The starting design was a 63-residue minibinder that lay along an exposed strand of its target, a THUMP domain-containing protein from the Bacteroidota/Chlorobiota group.

Target sequence: MQSQSLFTRMTGKNVLMSFTGPFDTEVLSIFGKNIENSISQNKKLNKTIFKVFIELAQNVSYYSLEKEMTKKGEKAGVGTFIIQDFNDYYYFVLGNPIDERHEAILRDKCSRINSYDRDGLRAYKRELRKLPPGERGTGNIGLVQAALVSRNPLDYTFIEINDSQSFYIVAVKINKD

Starting design: MKQYIIYLKLKTDDGGYLEIFAFRAEDAVKIVEKYVKKTGDKNAKKLLKTLKKLEKRLDELEK

Predicted complex (target, then binder):
Amino acid sequence: MQSQSLFTRMTGKNVLMSFTGPFDTEVLSIFGKNIENSISQNKKLNKTIFKVFIELAQNVSYYSLEKEMTKKGEKAGVGTFIIQDFNDYYYFVLGNPIDERHEAILRDKCSRINSYDRDGLRAYKRELRKLPPGERGTGNIGLVQAALVSRNPLDYTFIEINDSQSFYIVAVKINKD
Amino acid sequence: MKQYIIYLKLKTDDGGYLEIFAFRAEDAVKIVEKYVKKTGDKNAKKLLKTLKKLEKRLDELEK
């Protein structure tokens, strides 16, 4: 049901770009560079857009329950992103399946991020940077960084798939200024 | 053969738009190649290079 709703949104009138597939690092870079080079004439805004896109997409790749694996043993999370163009902002919507444990973690993290002012959010980012580098560090920081860079709160929801799985959707506005 | 969902809205040199919707990267490439051959559109040529890179990487992931 909800994946049908997201699919319908992937080709809506305001959509500039959408993709469902593996969020491999090279795939994300290809999409990100295309966005940075073409989405607007404002180069500073385009760099902000690129940064937010990469942070959110890497978070999807890291935590998605659905993985694709190359013969070299590389893993990429499968997810969906949608980039929409509205009058005053771009809207980045990303989603992936998660388990109950990750749902609890993400609900707490998103709620906490939205409760902070900017100083609190910067302090929270500093605390997360103290964690060991790698999977945990990248996944823990990405949502905070997206909120900081965009200067907007996170929109998020969880849609129950079955007893053990939910579909996580996160979105963020990037003001056109 | 793996299927994905790829949608792009390309702003064309003449101020209009080309919409690309495909389930495979190779089909997205074919759509844009045809448009480039027909029009010579500079934005479409840039997108074609990007889509060919995407096609190559997605093919590598399927292997």

The binder's first strand paired with the target's through backbone hydrogen bonds, joining I5 to target T20, Y7 to target S18 and K9 to target L16. Its second helix laid L54, L58 and L61 over a largely hydrophobic surface that included target F19, P22, V27 and F31, while R57 reached an acidic cluster beside it. All structures and outcomes here were computed, and no affinity was measured. Each trial edited the incumbent, the best design up to that point. Residues belong to the binder unless marked as the target's.

Trial 1 introduced I5V/R57M, and predicted affinity fell far below the incumbent's. I5, on the first strand, had rested against target F7, M10 and T20, while R57, on the second helix, had formed salt bridges with target D24, E26 and E74. The variant could not be placed reliably. Methionine cannot form salt bridges and valine has less reach than isoleucine, so either edit may have contributed.

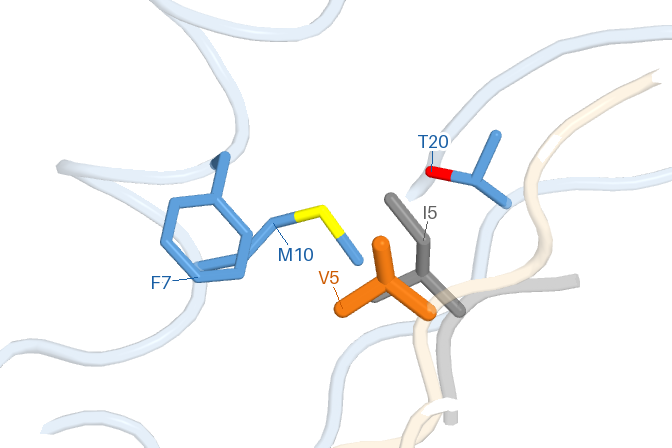
I5V beside target F7, M10 and T20, with the old side chain in gray, the new one in orange and target residues in blue. Only one of the repeated predictions is pictured each time, with dashes for its possible hydrogen bonds; the text counts only contacts that most of the models share.

For L8Q/K53F in trial 2, the predicted binding outlook was neutral, and the incumbent stayed. On the first strand, Q8 exchanged leucine's contact with target M17 for hydrogen bonds to target N34 and S38. On the second helix, F53 leaned against target I30 as lysine had. The polar gain may have offset the lost packing, although neither edit was tested separately.

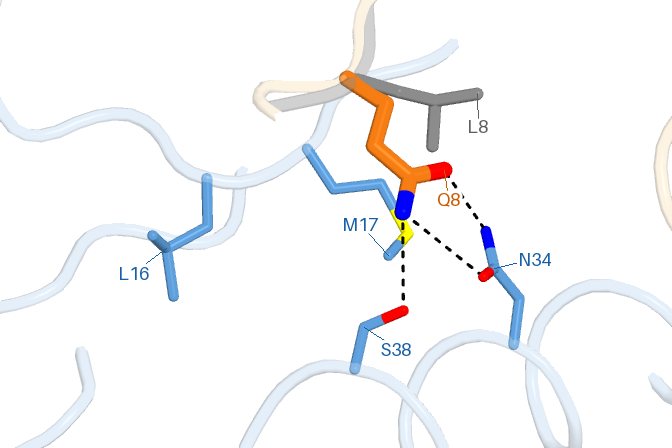
L8Q with target L16, M17, N34 and S38.

With R57K applied in trial 3, binding was predicted to be reduced. Lysine kept the salt bridges to target D24 and E26 but not the one to target E74, and T50 lost contact with target N34. Positive charge alone thus seemed insufficient. Arginine's longer side chain and broad guanidinium group probably spanned the acidic cluster better.

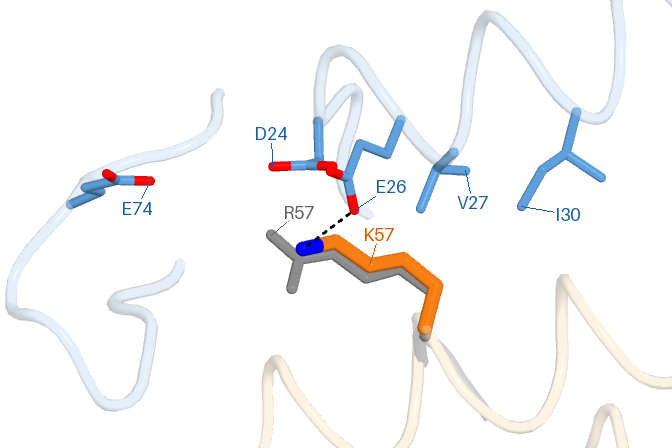
R57K with target D24, E26, V27, I30 and E74.

Given I5N/R57N in trial 4, the model expected greatly diminished binding. No dependable complex emerged. Asparagine offered neither isoleucine's hydrophobic surface near target F7 and M10 nor arginine's charge and reach. The loss fitted a need for R57, but the accompanying edit at position 5 prevented a firm assignment.

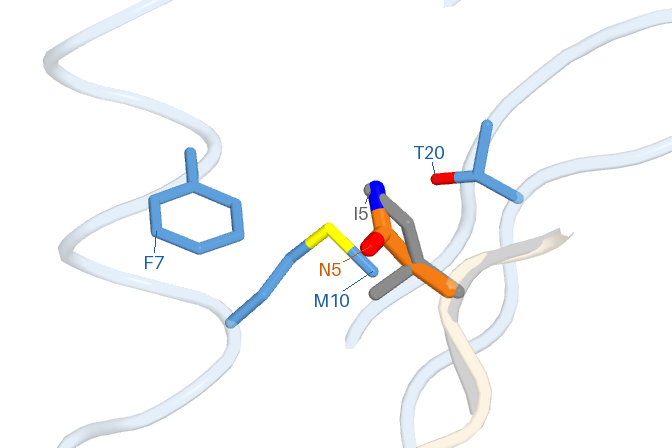
I5N beside target F7, M10 and T20.

In trial 5, the K2R/L54M variant's computed affinity sank well below the incumbent's. K2, in the N-terminal loop, had formed a salt bridge with target E68, and L54 had sat against target V27 and F31. Both edits preserved the general chemistry, yet the variant's placement was uncertain. The earlier contacts did not explain so large a loss.

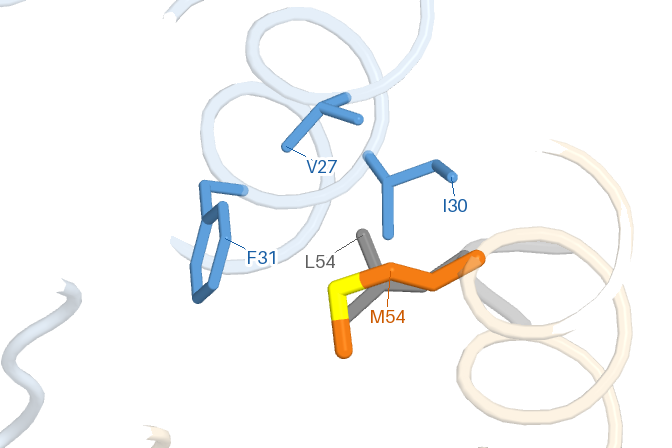
L54M beside target V27, I30 and F31.

Trial 6 tested I6L, for which the predicted outlook was positive. On the first strand, I6 had contacted target F19, and leucine kept that contact while also reaching target F31. Moving the branch point farther from the backbone apparently suited these aromatic residues, even though K2 lost its salt bridge to target E68. The variant became the incumbent.

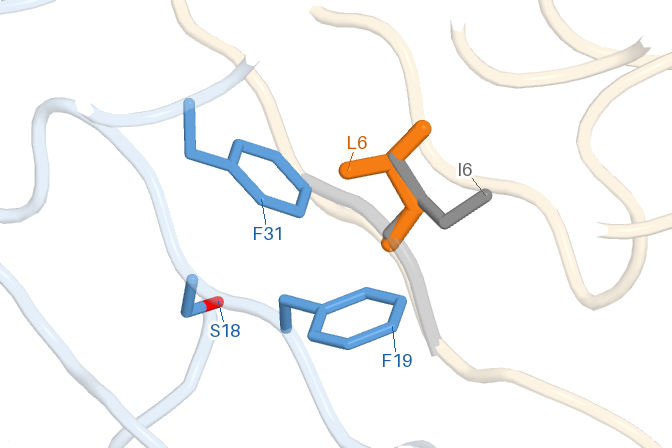
I6L with target S18, F19 and F31.

With L54Y/L58A/K63R applied in trial 7, modelled binding was sharply reduced. L54 had met target V27 and F31, L58 had covered target F19 and P22, and the terminal K63 had only grazed target K71. The model found no convincing arrangement for the variant. Tyrosine may have crowded one hydrophobic site while alanine underfilled the next, but the edits could not be separated.

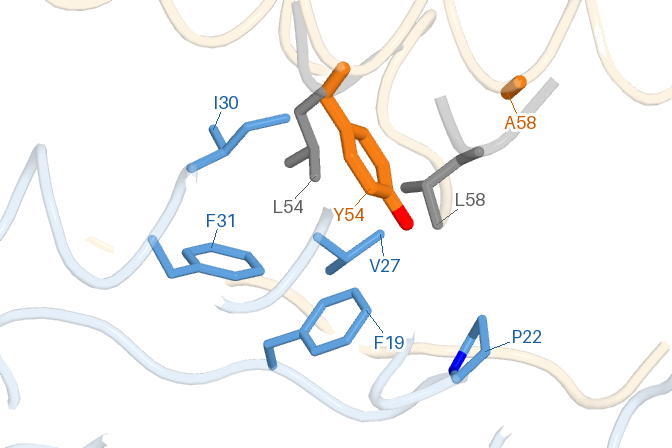
L54Y and L58A, laid onto the earlier design's pose, with target F19, P22, V27, I30 and F31.

Given K2R/Y7M in trial 8, far weaker binding was expected. In the incumbent, K2 formed a salt bridge with target E66, and Y7 lay against target T11 and V15 while pairing with target S18. The variant lacked a reliable binding mode. Losing the flat ring was a plausible cause, but K2R had also been present in trial 5 and was equally suspect.

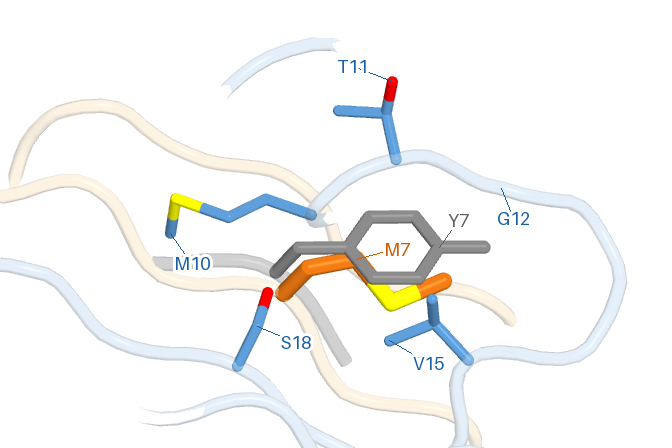
Y7M beside target M10, T11, V15 and S18.

The L54F/R57Q variant of trial 9 had a predicted affinity far below the incumbent's. Its position on the target was unresolved. Glutamine removed the charge facing target D24, E26 and E74, while phenylalanine added bulk where leucine had fitted against target V27 and F31. Either change could have disturbed the seating of the helix.

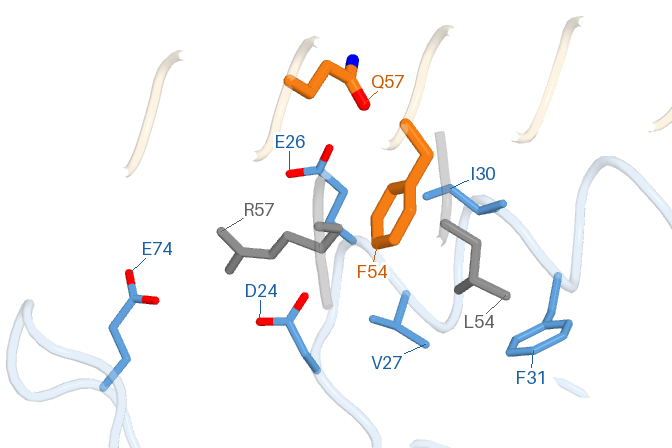
L54F and R57Q, laid onto the earlier design's pose, with target D24, E26, V27, F31 and E74.

For L8F in trial 10, the computed outlook was favorable, and the edit was carried forward. Phenylalanine retained leucine's contact with target M17 and extended to target F31, which L6 no longer touched. T50 gained a hydrogen bond to target N34, and K2 recovered its salt bridge with target E68. The larger ring probably filled the space between the target's strand and helix more completely.

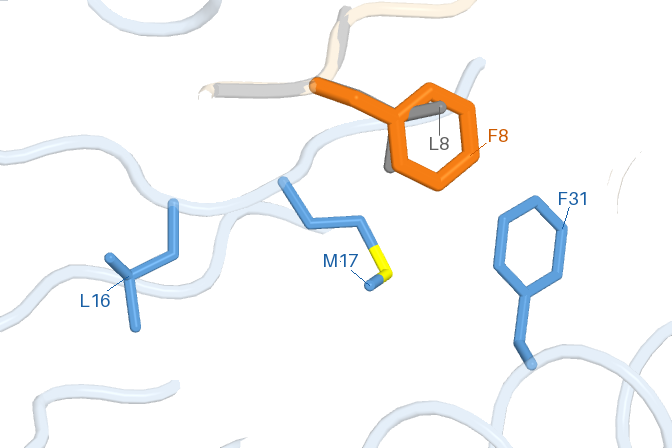
L8F with target L16, M17 and F31.

With L61I applied in trial 11, binding was predicted to be maintained, and the edit was not adopted. Near the end of the second helix, isoleucine met target P22, D24 and T70 just as leucine had. This site seemed indifferent to branching in an aliphatic side chain of that size.

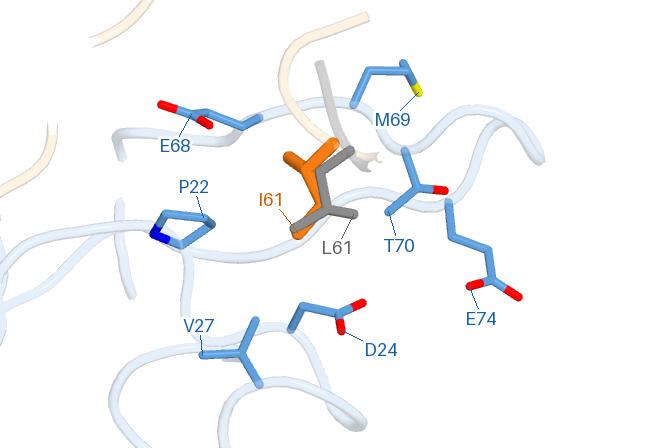
L61I with target P22, D24 and T70.

Given K63Q in trial 12, the model expected essentially unaltered binding. Glutamine settled against target K71, which lysine had only brushed. Removing a positive charge near a target lysine was chemically reasonable, but it apparently mattered little at the chain's end. The incumbent was retained.

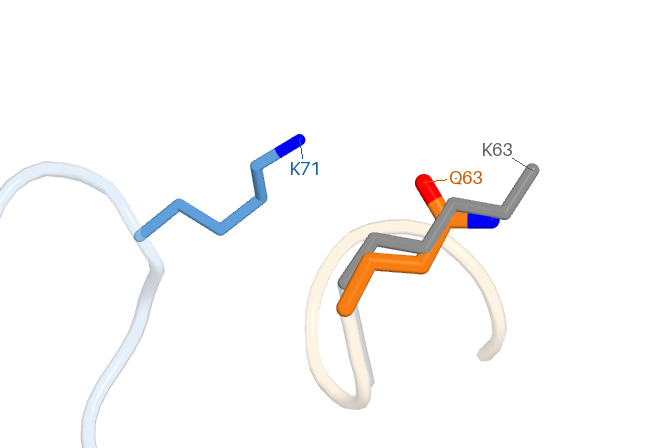
K63Q beside target K71.

In trial 13, the Y7F/K9L/K63Q variant's predicted affinity rose above the incumbent's, and all three edits were kept. F7 preserved the contacts with target T11 and V15 and the backbone bond to target S18, and L9 preserved both pairing and packing with target L16. Q63 had no persistent partner, and K2 lost its salt bridge to target E68. These contacts did not explain the gain. Because K63Q alone had been neutral, the more hydrophobic strand residues were the likelier source, though their shares were unknown.

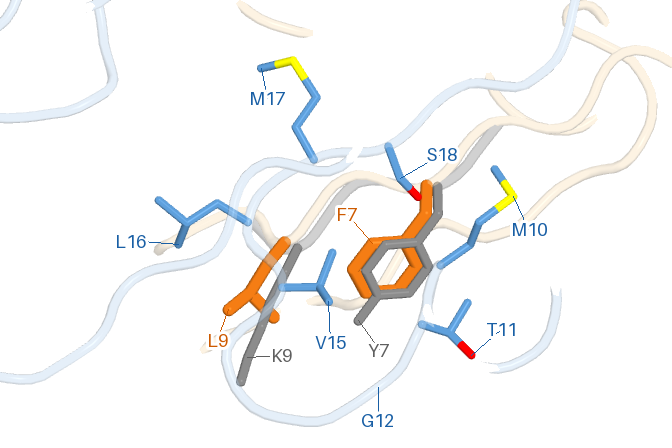
Y7F and K9L with target T11, V15, L16, M17 and S18.

Trial 14 introduced K37A, with a neutral outlook for predicted binding. Position 37, on the first helix, made no lasting contact with the target as either lysine or alanine, which probably accounted for the result. The edit was left out.

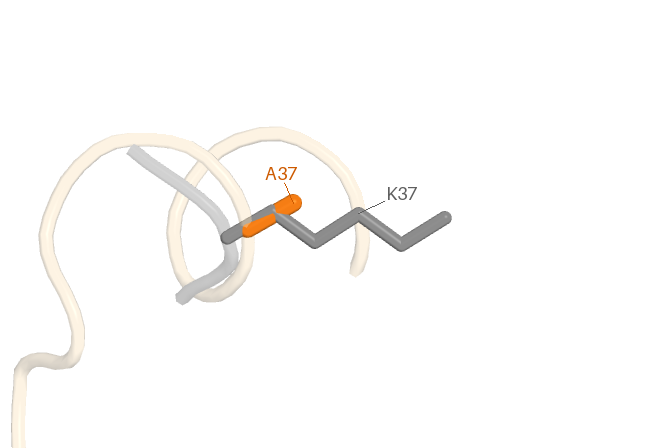
K37A, with no target residue close enough to be drawn.

With F23R applied in trial 15, computed binding was greatly reduced. F23, in a binder loop, had rested against target F7, and the variant could not be positioned with confidence. Arginine replaced that aromatic pairing with a charge beside a hydrophobic ring. It may also have disturbed the binder's own packing.

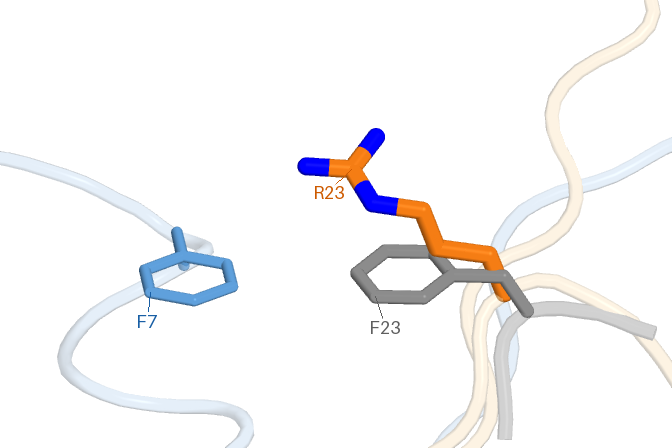
F23R beside target F7.

Given K2S/I5E in trial 16, the model expected improved binding, and the variant became the incumbent. Where lysine had simply lain against target E68, S2 hydrogen-bonded to it through both backbone and side chain. E5 kept the backbone bond and packing with target T20 but gave up target F7 and M10. Nearby, Y4 shifted from target P22 to target F19, and L58 gained target V27, while L6 lost target F19 and the binder's F7 lost target T11.

The new hydrogen bonds and repacking may have outweighed these losses, but neither edit was isolated. The tolerance of glutamate also suggested that position 5 did not need a hydrophobic residue, making R57 the likelier cause of the losses in trials 1 and 4.

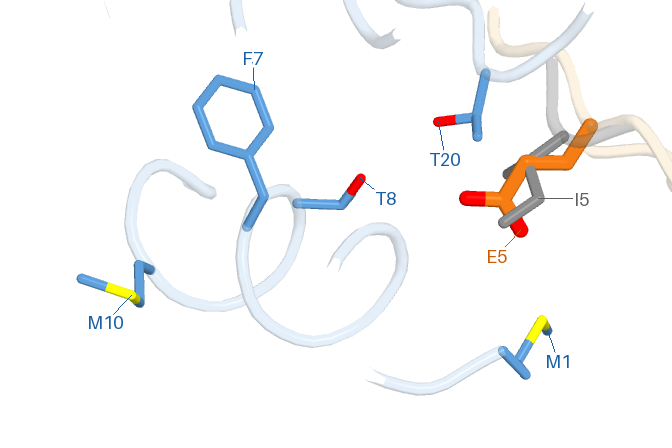
I5E with target F7, T8, M10 and T20.

The F7Y/L54F/L61Y variant of trial 17 fell far below the incumbent in predicted affinity. The binder's F7 had lain along target V15, L16 and M17, L54 against target I30 and F31, and L61 against target P22, D24 and T70. No trustworthy complex was obtained. Earlier designs had accommodated tyrosine at position 7, so crowding by the new rings on the helix was the more plausible explanation.

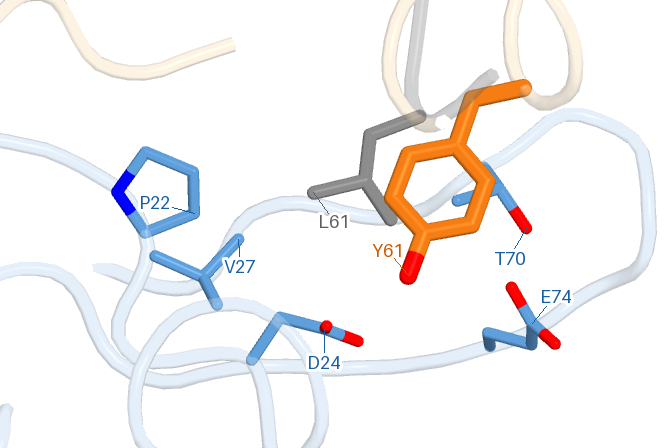
L61Y, laid onto the earlier design's pose, with target P22, D24, V27, T70 and E74.

For M1I/L9V/L58M in trial 18, the predicted outlook was negative. I1 lost methionine's faint contact with target P22 and E68, while V9 kept the pairing and packing with target L16. M58 still touched target P22 but no longer reached target F19 or V27. S2 also lost its backbone bond to target E68, and L61 lost target P22. Poorer packing around position 58 was a reasonable explanation, although that edit was not tested alone.

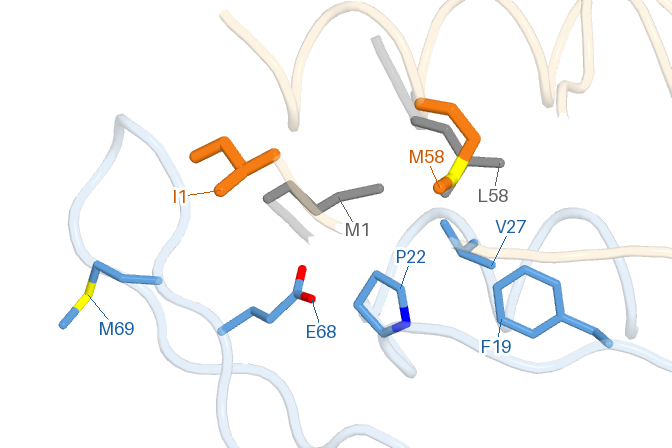
L58M and M1I with target F19, P22, V27, E68 and M69.

The best design overall came from trial 16 and carried K2S/I5E/I6L/Y7F/L8F/K9L/K63Q. Its interface was modelled with confidence, and its predicted binding was far better than that of the starting design.

Final design: MSQYELFFLLKTDDGGYLEIFAFRAEDAVKIVEKYVKKTGDKNAKKLLKTLKKLEKRLDELEQ

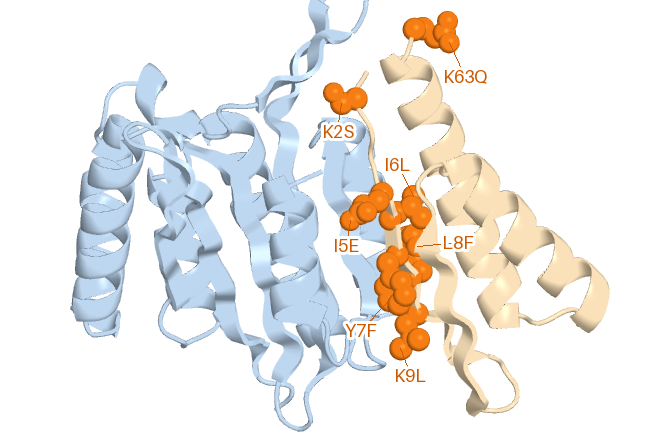
The final complex, with the target in pale blue, the binder in pale orange and side chains that differ from the start as orange spheres.

For this target, the predictions favored a strand whose backbone paired with target T20, S18 and L16 through positions 5, 7 and 9. Along that strand, leucine at 6 and phenylalanine at 8 were each preferred in single edits, with the ring at 8 bridging target M17 and F31. Phenylalanine at 7 with leucine at 9 was favored as a combination, as was glutamate at 5 with a serine at 2 that hydrogen-bonded to target E68.

On the helix, the predictions favored arginine at 57 against target D24, E26 and E74, where even lysine fell short. They also supported keeping leucine at 54 and 58 over the hydrophobic surface around target F19, P22, V27, I30 and F31, and leucine or isoleucine at 61. Positions 37 and 63 made little difference in single edits. The clearest changes to avoid were replacing R57 and exchanging the ring at 23 for arginine. Aromatic residues at 54 or 61, methionine at 54, alanine or methionine at 58 and arginine at 2 also accompanied weaker predicted binding, but only in combination with other edits.